# Fitting an antibody to a nucleotidyltransferase domain

How can one binding surface satisfy oily, aromatic and charged side chains that lie close together? That is the problem posed by this site on a polymerase beta nucleotidyltransferase domain-containing protein from Chloroflexota, where a helix, a strand and nearby loops all face an antibody Fv. The effects on binding described here, like the structures, are computed estimates that experiments would have to confirm.

Target sequence: MPFRFILTPMNQQRHAQLKKALDQIFHVLITQYQPEKIILFGSMATGNVTEWSDLDLVIIKETSLPFLQRLKQIALLCLAPVSVNYFIYTPQEFEQMVAERHHFICNEVLAKGKVLYERQPAPAVA

Starting design: VH: QVQLVQSGAEVKKPGASVKVSCKAFGYTFTRYFIHWVRQAPGQGLEWVGRIFPEVDYENYAQKFQGRVTMTRDTSISTAYMELSRLRSDDTAVYYCARTATTRAAFDIWGQGTMVTVSS VL: DIQMTQSPSSVSASVGDRVTIACRASESINNPLNWYQQRPGKAPQLLIYAASKLHSGVPSRFSGSGSGTDFTLTINSLQPEDFATYYCQQWLNLPLTFGGGTKLEIK

The predicted pose of the binder on its target:
């Protein structure tokens, strides 16, 4: 099979599939989870989508749940036919990682990501 | 007074495009979604899509994907919907409506803009 | 897509009557179900959100109930100004979808 034909149509099809899933996940988050902020990062944010690309989302949400329980909560809430990597932080946790210049947060999320939603600036934690 | 004011009626030929505006008054434009909903004569309501004006991210109904573009100009608190490759079954009143991010409901509606597509 | 089916499509009633309008979703939806009133020549107006919560300024004669697939809007003691078309609407899945409408005619 010609590498160029298979890869190009497959990448466009994957992008459309990921966009459809993203739109529905975003809708469920806004209406039912009500986060402070949603940031898309990874291949969908940069545009370098391949047939194996996933959705990569940072979600900023006030919560008392431990990190793993946040993932379980989101998995039950947001059903999708594509793989999604969720990173769910409180405003305090996120602000602390930014202040500490956390490599993942600064170089992948902030530098290359796209903010999809922000209800209001995250408050400083007293 | 919170309100949405839309641009005036449009008459278009098949194959043309239309761009409808929706200007917000009396509230912080960037804090609410703007949705577009249409109603063909004598018919019910159909959701077209939405934007969140603070960022450049839109959600469109699949049947309009590729024909609709929703934009905004935050400096004048105005949202826009552009529908291209018009056909006669696009004849409808087009409403803009807002939703609070914490209440999933259309609490304020524009007055509607009639778009007529005829040869 | 979630289809919303309203019944009846029209109803005729007298001032003072109790009127009930039904809305059925093609799949189970939780709580994010809204009701709108549209008077002739006017934009829709929100009546009920989250299945049962009255929007600010809506008279208490309006009430909403239901869950899952079956929802109702009830108007107790119908008034002349309640002549309108009523729409239910779901917020669970994109595209957002409305019922076909129920036209309420006052005798």
């Amino acid at each position: 099979m010609p590498f160029r034909f298979i890869l190009t149509p497959m990448n466009q099809q994957r992008h459309a599939q990921l966009k459809k899933a993203l739109d529905q996940i975003f809708h469920v988050l806004i209406t039912q989870y009500q986060p402070e902020k949603i940031i898309l990062f990874g291949s969908m944010a940069t545009g370098n989508v391949t047939e194996w690309s996933d959705l990569d989302l940072v979600i900023i949400k006030e919560t008392s749940l431990p990190f793993l329980q946040r993932l379980k909560q989101i998995a039950l809430l947001c059903l999708a036919p594509v793989s999604v990597n969720y990173f769910i932080y409180t405003p305090q946790e996120f602000e602390q990682m930014v202040a500490e210049r956390h490599h993942f947060i600064c170089n992948e999320v902030l530098a290359k990501g796209k903010v999809l939603y922000e209800r209001q600036p995250a408050p400083a934690v007293a | 007074q919170v309100q949405l004011v839309q641009s005036g009626a449009e008459v278009k030929k098949p194959g043309a495009s239309v761009k409808v505006s929706c200007k917000a008054f009396g509230y912080t434009f960037t804090r609410y979604f703007i949705h577009w909903v249409r109603q063909a004569p004598g018919q019910g309501l159909e959701w077209v899509g939405r934007i969140f004006p603070e960022v450049d991210y839109e959600n469109y109904a699949q049947k309009f994907q590729g024909r609709v573009t929703m934009t905004r100009d935050t400096s004048i608190s105005t949202a826009y919907m552009e529908l291209s490759r018009l056909r006669s079954d696009d004849t409808a009143v087009y409403y803009c409506a807002r939703t609070a991010t914490t209440r999933a409901a259309f609490d304020i509606w524009g007055q509607g803009t009639m778009v007529t597509v005829s040869s | 897509d979630i289809q919303m089916t309203q019944s009846p499509s029209s109803v005729s009633a007298s001032v003072g009557d109790r009127v009930t309008i039904a809305c059925r979703a093609s799949e189970s939806i939780n709580n994010p179900l809204n009701w709108y009133q549209q008077r002739p020549g006017k934009a829709p107006q929100l009546l009920i959100y989250a299945a049962s919560k009255l929007h600010s300024g809506v008279p208490s004669r309006f009430s909403g109930s239901g869950s899952g697939t079956d929802f109702t809007l009830t108007i107790n003691s119908l008034q002349p100004e309640d002549f309108a078309t009523y729409y239910c609407q779901q917020w669970l899945n994109l595209p957002l979808t409305f019922g076909g409408g129920t036209k309420l005619e006052i005798k």

Numbering runs sequentially along each chain and follows no antibody scheme. Binder residues are marked heavy-chain or light-chain, and all others belong to the target. Each trial edits the incumbent, the best design so far, and is compared with it.

## 1. What does heavy-chain F52V do?

It is predicted to be very harmful. Heavy-chain Phe52, in CDR-H2, rests against the target's Tyr117, whereas the valine variant cannot be placed reliably. A short, branched side chain probably cannot replace the broad contact between two aromatic rings. The starting design remains the incumbent.

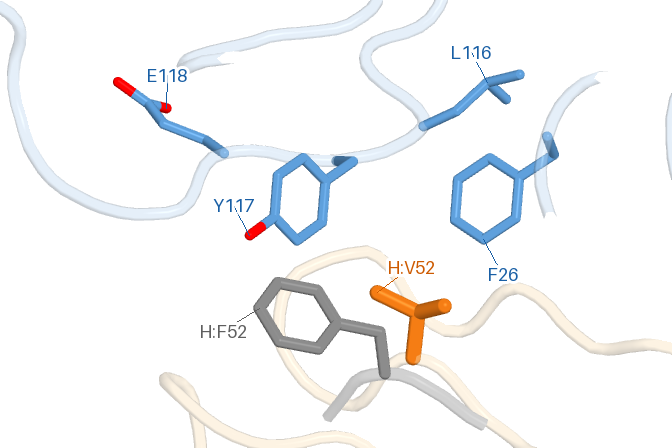
Heavy-chain F52V overlaid on the earlier pose, with the old side chain gray, the new one orange, and target Phe26, Leu116, Tyr117 and Glu118 blue. Only one of the repeated predictions is pictured each time, with dashes for its possible hydrogen bonds; a bond that most other predictions lack is treated as absent in the text.

## 2. How does heavy-chain F52K/V55F fare?

The pair comes out far behind in the prediction. Heavy-chain Phe52 and Val55 normally cover Tyr117 and Leu116 on the target's strand, and no dependable complex emerges without them. Lysine may bring charge into a nonpolar contact, while phenylalanine may crowd a space suited to valine.

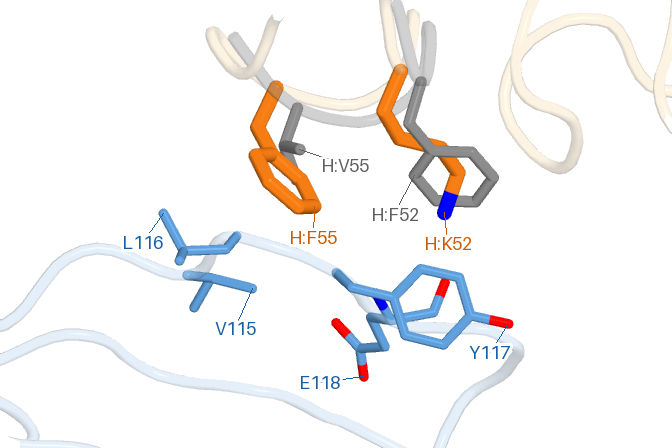
Heavy-chain F52K/V55F overlaid on the earlier pose, beside target Val115, Leu116, Tyr117 and Glu118.

## 3. What follows from heavy-chain R50H/light-chain W91T?

Predicted affinity is much lower. Both original residues touch and hydrogen-bond to the target's His27, light-chain Trp91 bonding through its backbone while also contacting Thr31. The variant's placement is uncertain, but two shorter side chains could leave this part of the helix poorly covered.

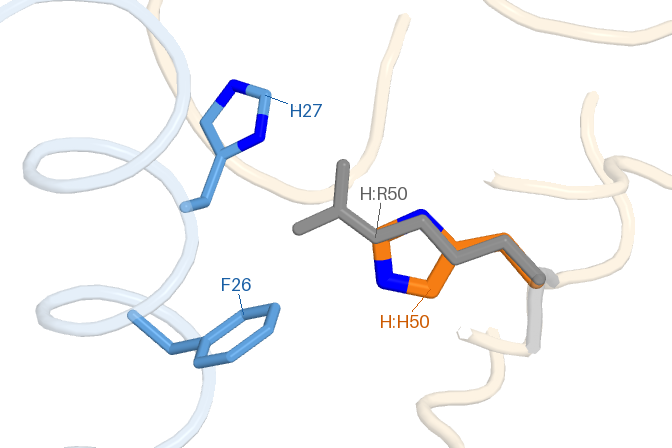
Heavy-chain R50H superimposed on the earlier pose, near target Phe26 and His27.

## 4. What happens with heavy-chain E58M/T102L?

These edits are expected to reduce affinity sharply. Heavy-chain Glu58 bonds to the target's Lys19 through its backbone, and heavy-chain Thr102 only grazes Gln34. Methionine could keep a backbone bond but would lose any charge attraction to lysine. With no trustworthy model of the complex, the cause stays open.

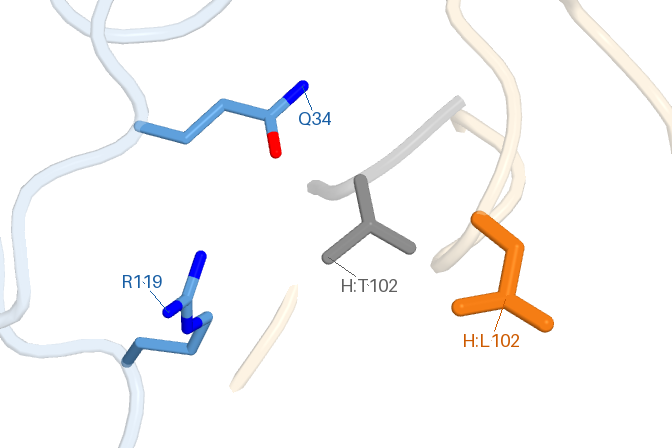
Heavy-chain T102L overlaid on the earlier pose, near target Gln34 and Arg119.

## 5. Where does heavy-chain R50Q/light-chain L96I land?

It lands far behind in the prediction, without a settled binding arrangement. In the incumbent, heavy-chain Arg50 hydrogen-bonds to the target's His27, which light-chain Leu96 merely brushes. Glutamine may lack the reach to preserve that bond, although the light-chain edit could also contribute.

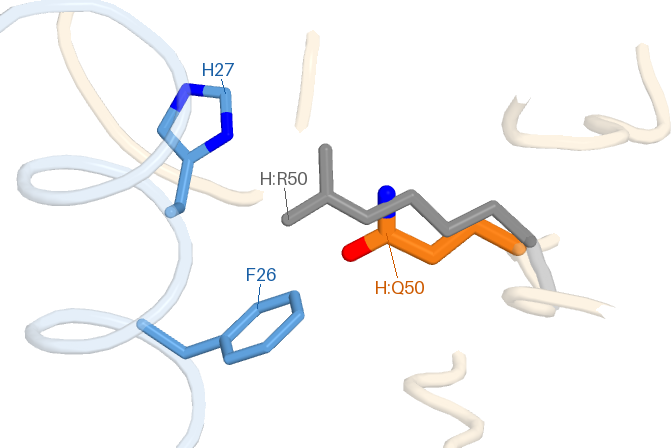
Heavy-chain R50Q placed on the earlier pose, with target Phe26 and His27.

## 6. How does heavy-chain V55L/T102R compare?

The combination is predicted to be strongly harmful. Heavy-chain Val55 sits against the target's Leu116, while heavy-chain Thr102 hardly reaches Gln34. Both replacements are larger, and arginine might bring positive charge near the target's Arg119. Crowding and repulsion remain guesses, since the new contacts cannot be assigned reliably.

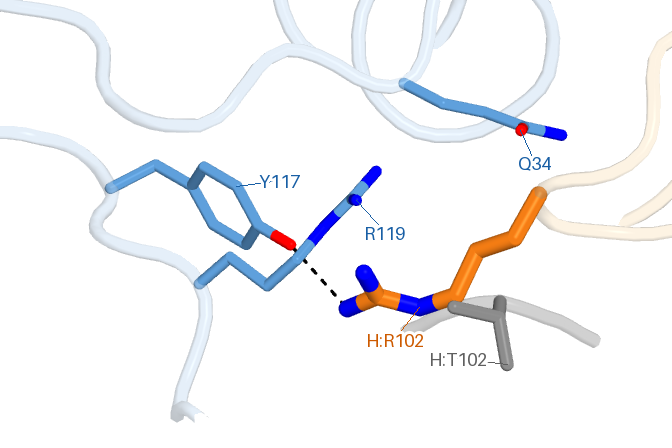
Heavy-chain T102R with target Gln34, Tyr117 and Arg119.

## 7. What is the effect of heavy-chain T101V?

Predicted affinity is higher, and this variant becomes the incumbent. Heavy-chain Thr101, in CDR-H3, touches and hydrogen-bonds to the target's Tyr117. Valine has nearly the same shape, with a methyl in place of the hydroxyl. It gives up the bond, keeps the tyrosine contact and adds one with Ile30, suggesting that this spot prefers nonpolar surface.

Elsewhere, heavy-chain Arg31 gains a hydrogen bond to the backbone of the target's Pro121, while heavy-chain Arg50 loses its packing against His27 but still bonds to it.

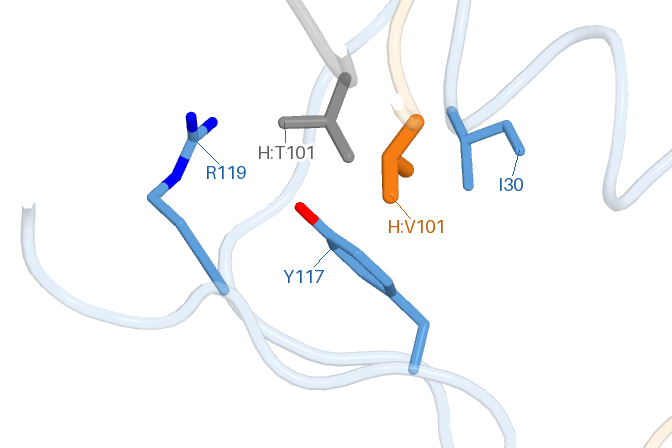
Heavy-chain T101V among target Ile30, Tyr117 and Arg119.

## 8. What comes of heavy-chain R31L/light-chain L94I?

The variant falls far behind in the prediction and has no clear docking position. Heavy-chain Arg31 lies along the target's Gln120 and Pro123 and donates a hydrogen bond to the Pro121 backbone, which a leucine side chain cannot do. Light-chain Leu94 meets Asp23, Gln24 and His27, so altered branching there may matter too.

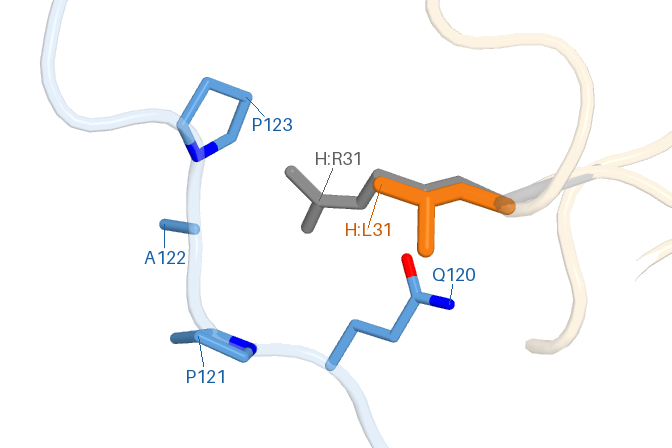
Heavy-chain R31L overlaid on the earlier pose, beside target Gln120, Pro121, Ala122 and Pro123.

## 9. How does heavy-chain Y57G/light-chain L96W turn out?

It is expected to reduce affinity greatly, and the modelled complex is unreliable. Heavy-chain Tyr57 spans helix and strand, contacting the target's Leu22, Phe26 and Leu116 while hydrogen-bonding to Asp23. Glycine removes that entire side chain. Tryptophan at light-chain position 96 may also crowd His27, which leucine only skims.

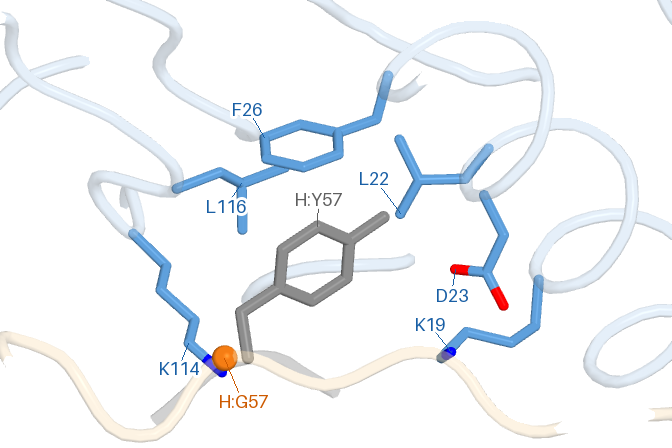
Heavy-chain Y57G set on the earlier pose, with target residues including Leu22, Asp23, Phe26 and Leu116.

## 10. What does heavy-chain T30R/Y57W change?

Predicted affinity is far lower, with no convincing placement on the target. Tryptophan keeps heavy-chain position 57 aromatic, but it is bulkier and has no hydroxyl to offer Asp23, so aromatic character alone may be insufficient. Heavy-chain Thr30 has only marginal contact with Gln120, yet a long, charged replacement could share responsibility.

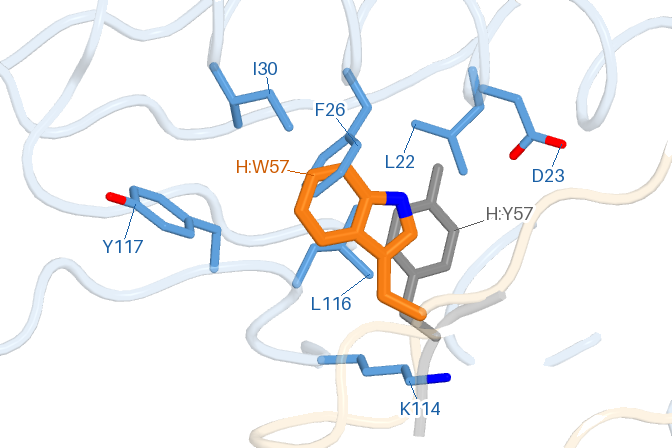
Heavy-chain Y57W overlaid on the earlier pose, with target residues including Leu22, Asp23, Phe26 and Leu116.

## 11. How does heavy-chain E54L/light-chain P32F fare?

The pair is predicted to be helpful, and both edits enter the incumbent. Heavy-chain Leu54 lies against the target's Gln120, replacing glutamate's hydrogen bond. In CDR-L1, light-chain Phe32 reaches the target's Gln32, whereas proline has no consistent partner. Heavy-chain Arg31 also gains a bond to the Gln120 backbone.

Although glutamine is polar, its methylenes and flat amide offer surfaces for packing. That may explain the gain, but the two edits' contributions cannot be separated.

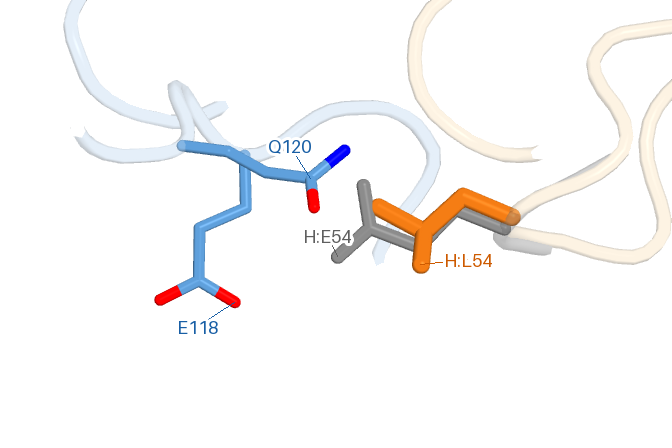
Heavy-chain E54L beside target Glu118 and Gln120.

## 12. What happens with heavy-chain R50W/L54Q?

This variant comes out far behind in the prediction, and its interface is unresolved. A rigid indole may be unable to reproduce the bond from heavy-chain Arg50 to the target's His27. Glutamine also replaces the nonpolar surface that heavy-chain Leu54 presents to Gln120. Either change could be costly.

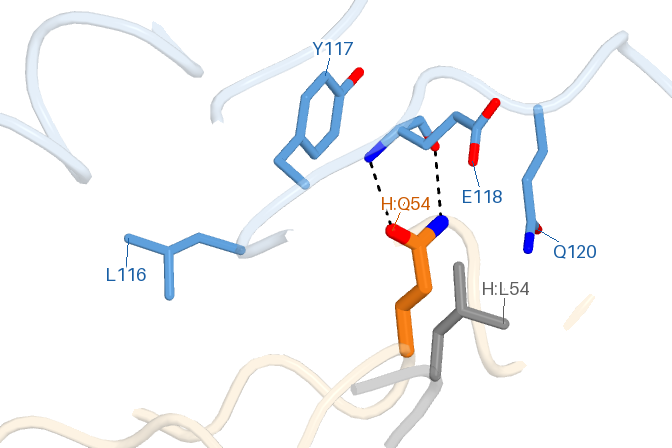
Heavy-chain L54Q near target Leu116, Tyr117, Glu118 and Gln120.

## 13. What does light-chain W91L do?

The edit is predicted to be very harmful. Leucine at this CDR-L3 position keeps the backbone hydrogen bond to the target's His27 but loses tryptophan's contact with Thr31. Heavy-chain Arg50 regains its packing against His27, evidently without compensating. This single edit suggests that the large ring's reach toward the helix matters.

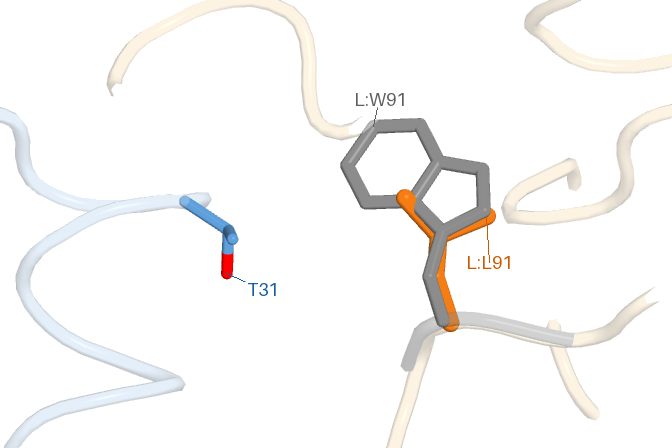
Light-chain W91L next to target Thr31.

## 14. Where does heavy-chain D56G/T102E land?

It comes out ahead in the prediction and becomes the incumbent. Heavy-chain Asp56 by now scarcely meets the target's Lys114, and glycine makes no lasting contact. Heavy-chain Glu102 rests against Gln34, as the threonine it replaces does. These contacts do not explain the gain, though glycine's backbone freedom or the relocated negative charge might contribute.

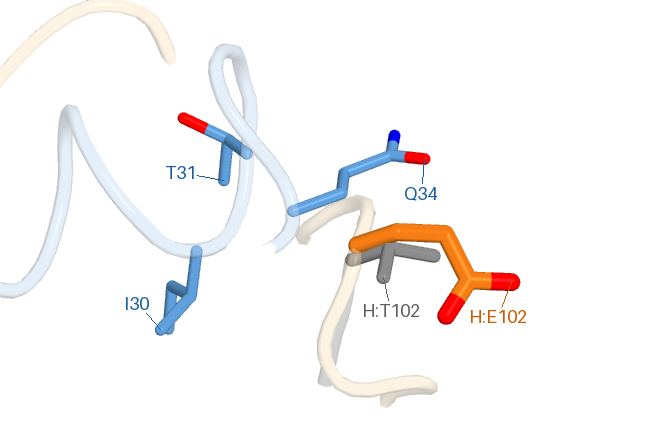
Heavy-chain T102E with target Ile30, Thr31 and Gln34.

## 15. How does heavy-chain L54V/light-chain L94I compare?

Predicted affinity is lower, so neither edit is kept. The shorter heavy-chain Val54 still touches the target's Gln120 but loses the Glu118 contact that leucine makes in the incumbent. Heavy-chain Thr30 also loses its hydrogen bonds to Gln120. Light-chain Ile94 preserves leucine's contacts and adds packing against Gln24. This points toward the heavy-chain edit without isolating it.

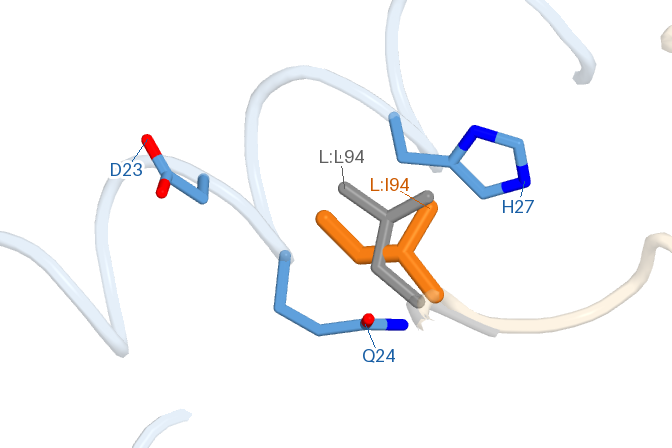
Light-chain L94I beside target Asp23, Gln24 and His27.

## 16. What follows from heavy-chain V55I/R103L?

The pair is expected to reduce affinity substantially, and the incumbent stands. Heavy-chain Ile55 covers the target's Val115 and Leu116 as valine does, while heavy-chain Leu103 gives up arginine's faint contact with Thr31.

Other losses appear in CDR-H1: heavy-chain Thr30 loses a hydrogen bond to Gln120, and heavy-chain Arg31 loses its bond to the Gln120 backbone and its contact with Pro123. Added bulk or lost charge may shift how the loops sit.

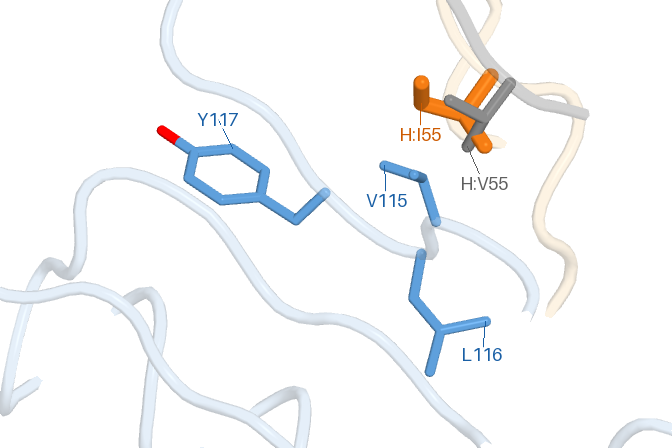
Heavy-chain V55I against target Val115, Leu116 and Tyr117.

## The resulting design and what the target wants

The best design overall comes from trial 14. It carries heavy-chain E54L/D56G/T101V/T102E and light-chain P32F, and its predicted affinity is much higher than the starting design's.

Final design: VH: QVQLVQSGAEVKKPGASVKVSCKAFGYTFTRYFIHWVRQAPGQGLEWVGRIFPLVGYENYAQKFQGRVTMTRDTSISTAYMELSRLRSDDTAVYYCARTAVERAAFDIWGQGTMVTVSS VL: DIQMTQSPSSVSASVGDRVTIACRASESINNFLNWYQQRPGKAPQLLIYAASKLHSGVPSRFSGSGSGTDFTLTINSLQPEDFATYYCQQWLNLPLTFGGGTKLEIK

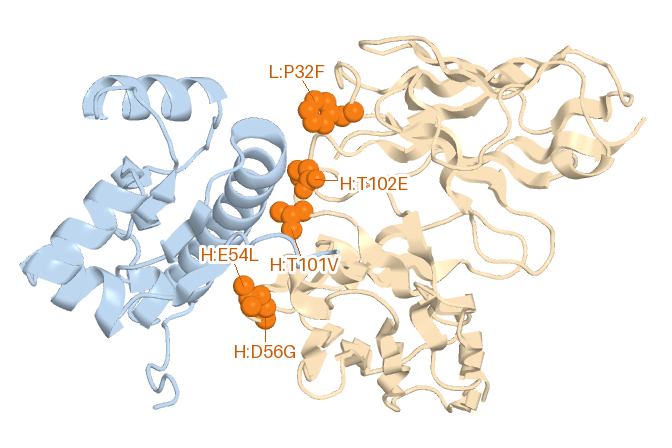
The whole final complex, with the target pale blue, the binder pale orange and side chains that differ from the start as orange spheres.

Where the target's helix and strand meet, the predictions favor aromatic and compact nonpolar side chains. Heavy-chain Phe33, Phe52 and Tyr57, together with heavy-chain Val55 and Val101, cover the patch formed by the target's Leu22, Phe26, Ile30, Leu116 and Tyr117. Light-chain Trp91 supplies a large ring at Thr31, and light-chain Leu94 lies against Asp23 and His27.

Around that patch, they favor well-placed hydrogen bonds: heavy-chain Arg50 to His27, heavy-chain Tyr57 and Asn59 to Asp23, light-chain Asn93 to Gln24, and heavy-chain Thr30 and Arg31 to the loop around Gln120. Nonpolar cover for the target's glutamines, from heavy-chain Leu54 and light-chain Phe32, is supported only as a pair, as are heavy-chain Gly56 and Glu102.

The clearest change to avoid is shrinking the aromatic residues at heavy-chain position 52 or light-chain position 91. The predictions also disfavor every variant that replaces heavy-chain Arg31, Arg50 or Tyr57, or enlarges heavy-chain Val55, although each of those carries a second edit.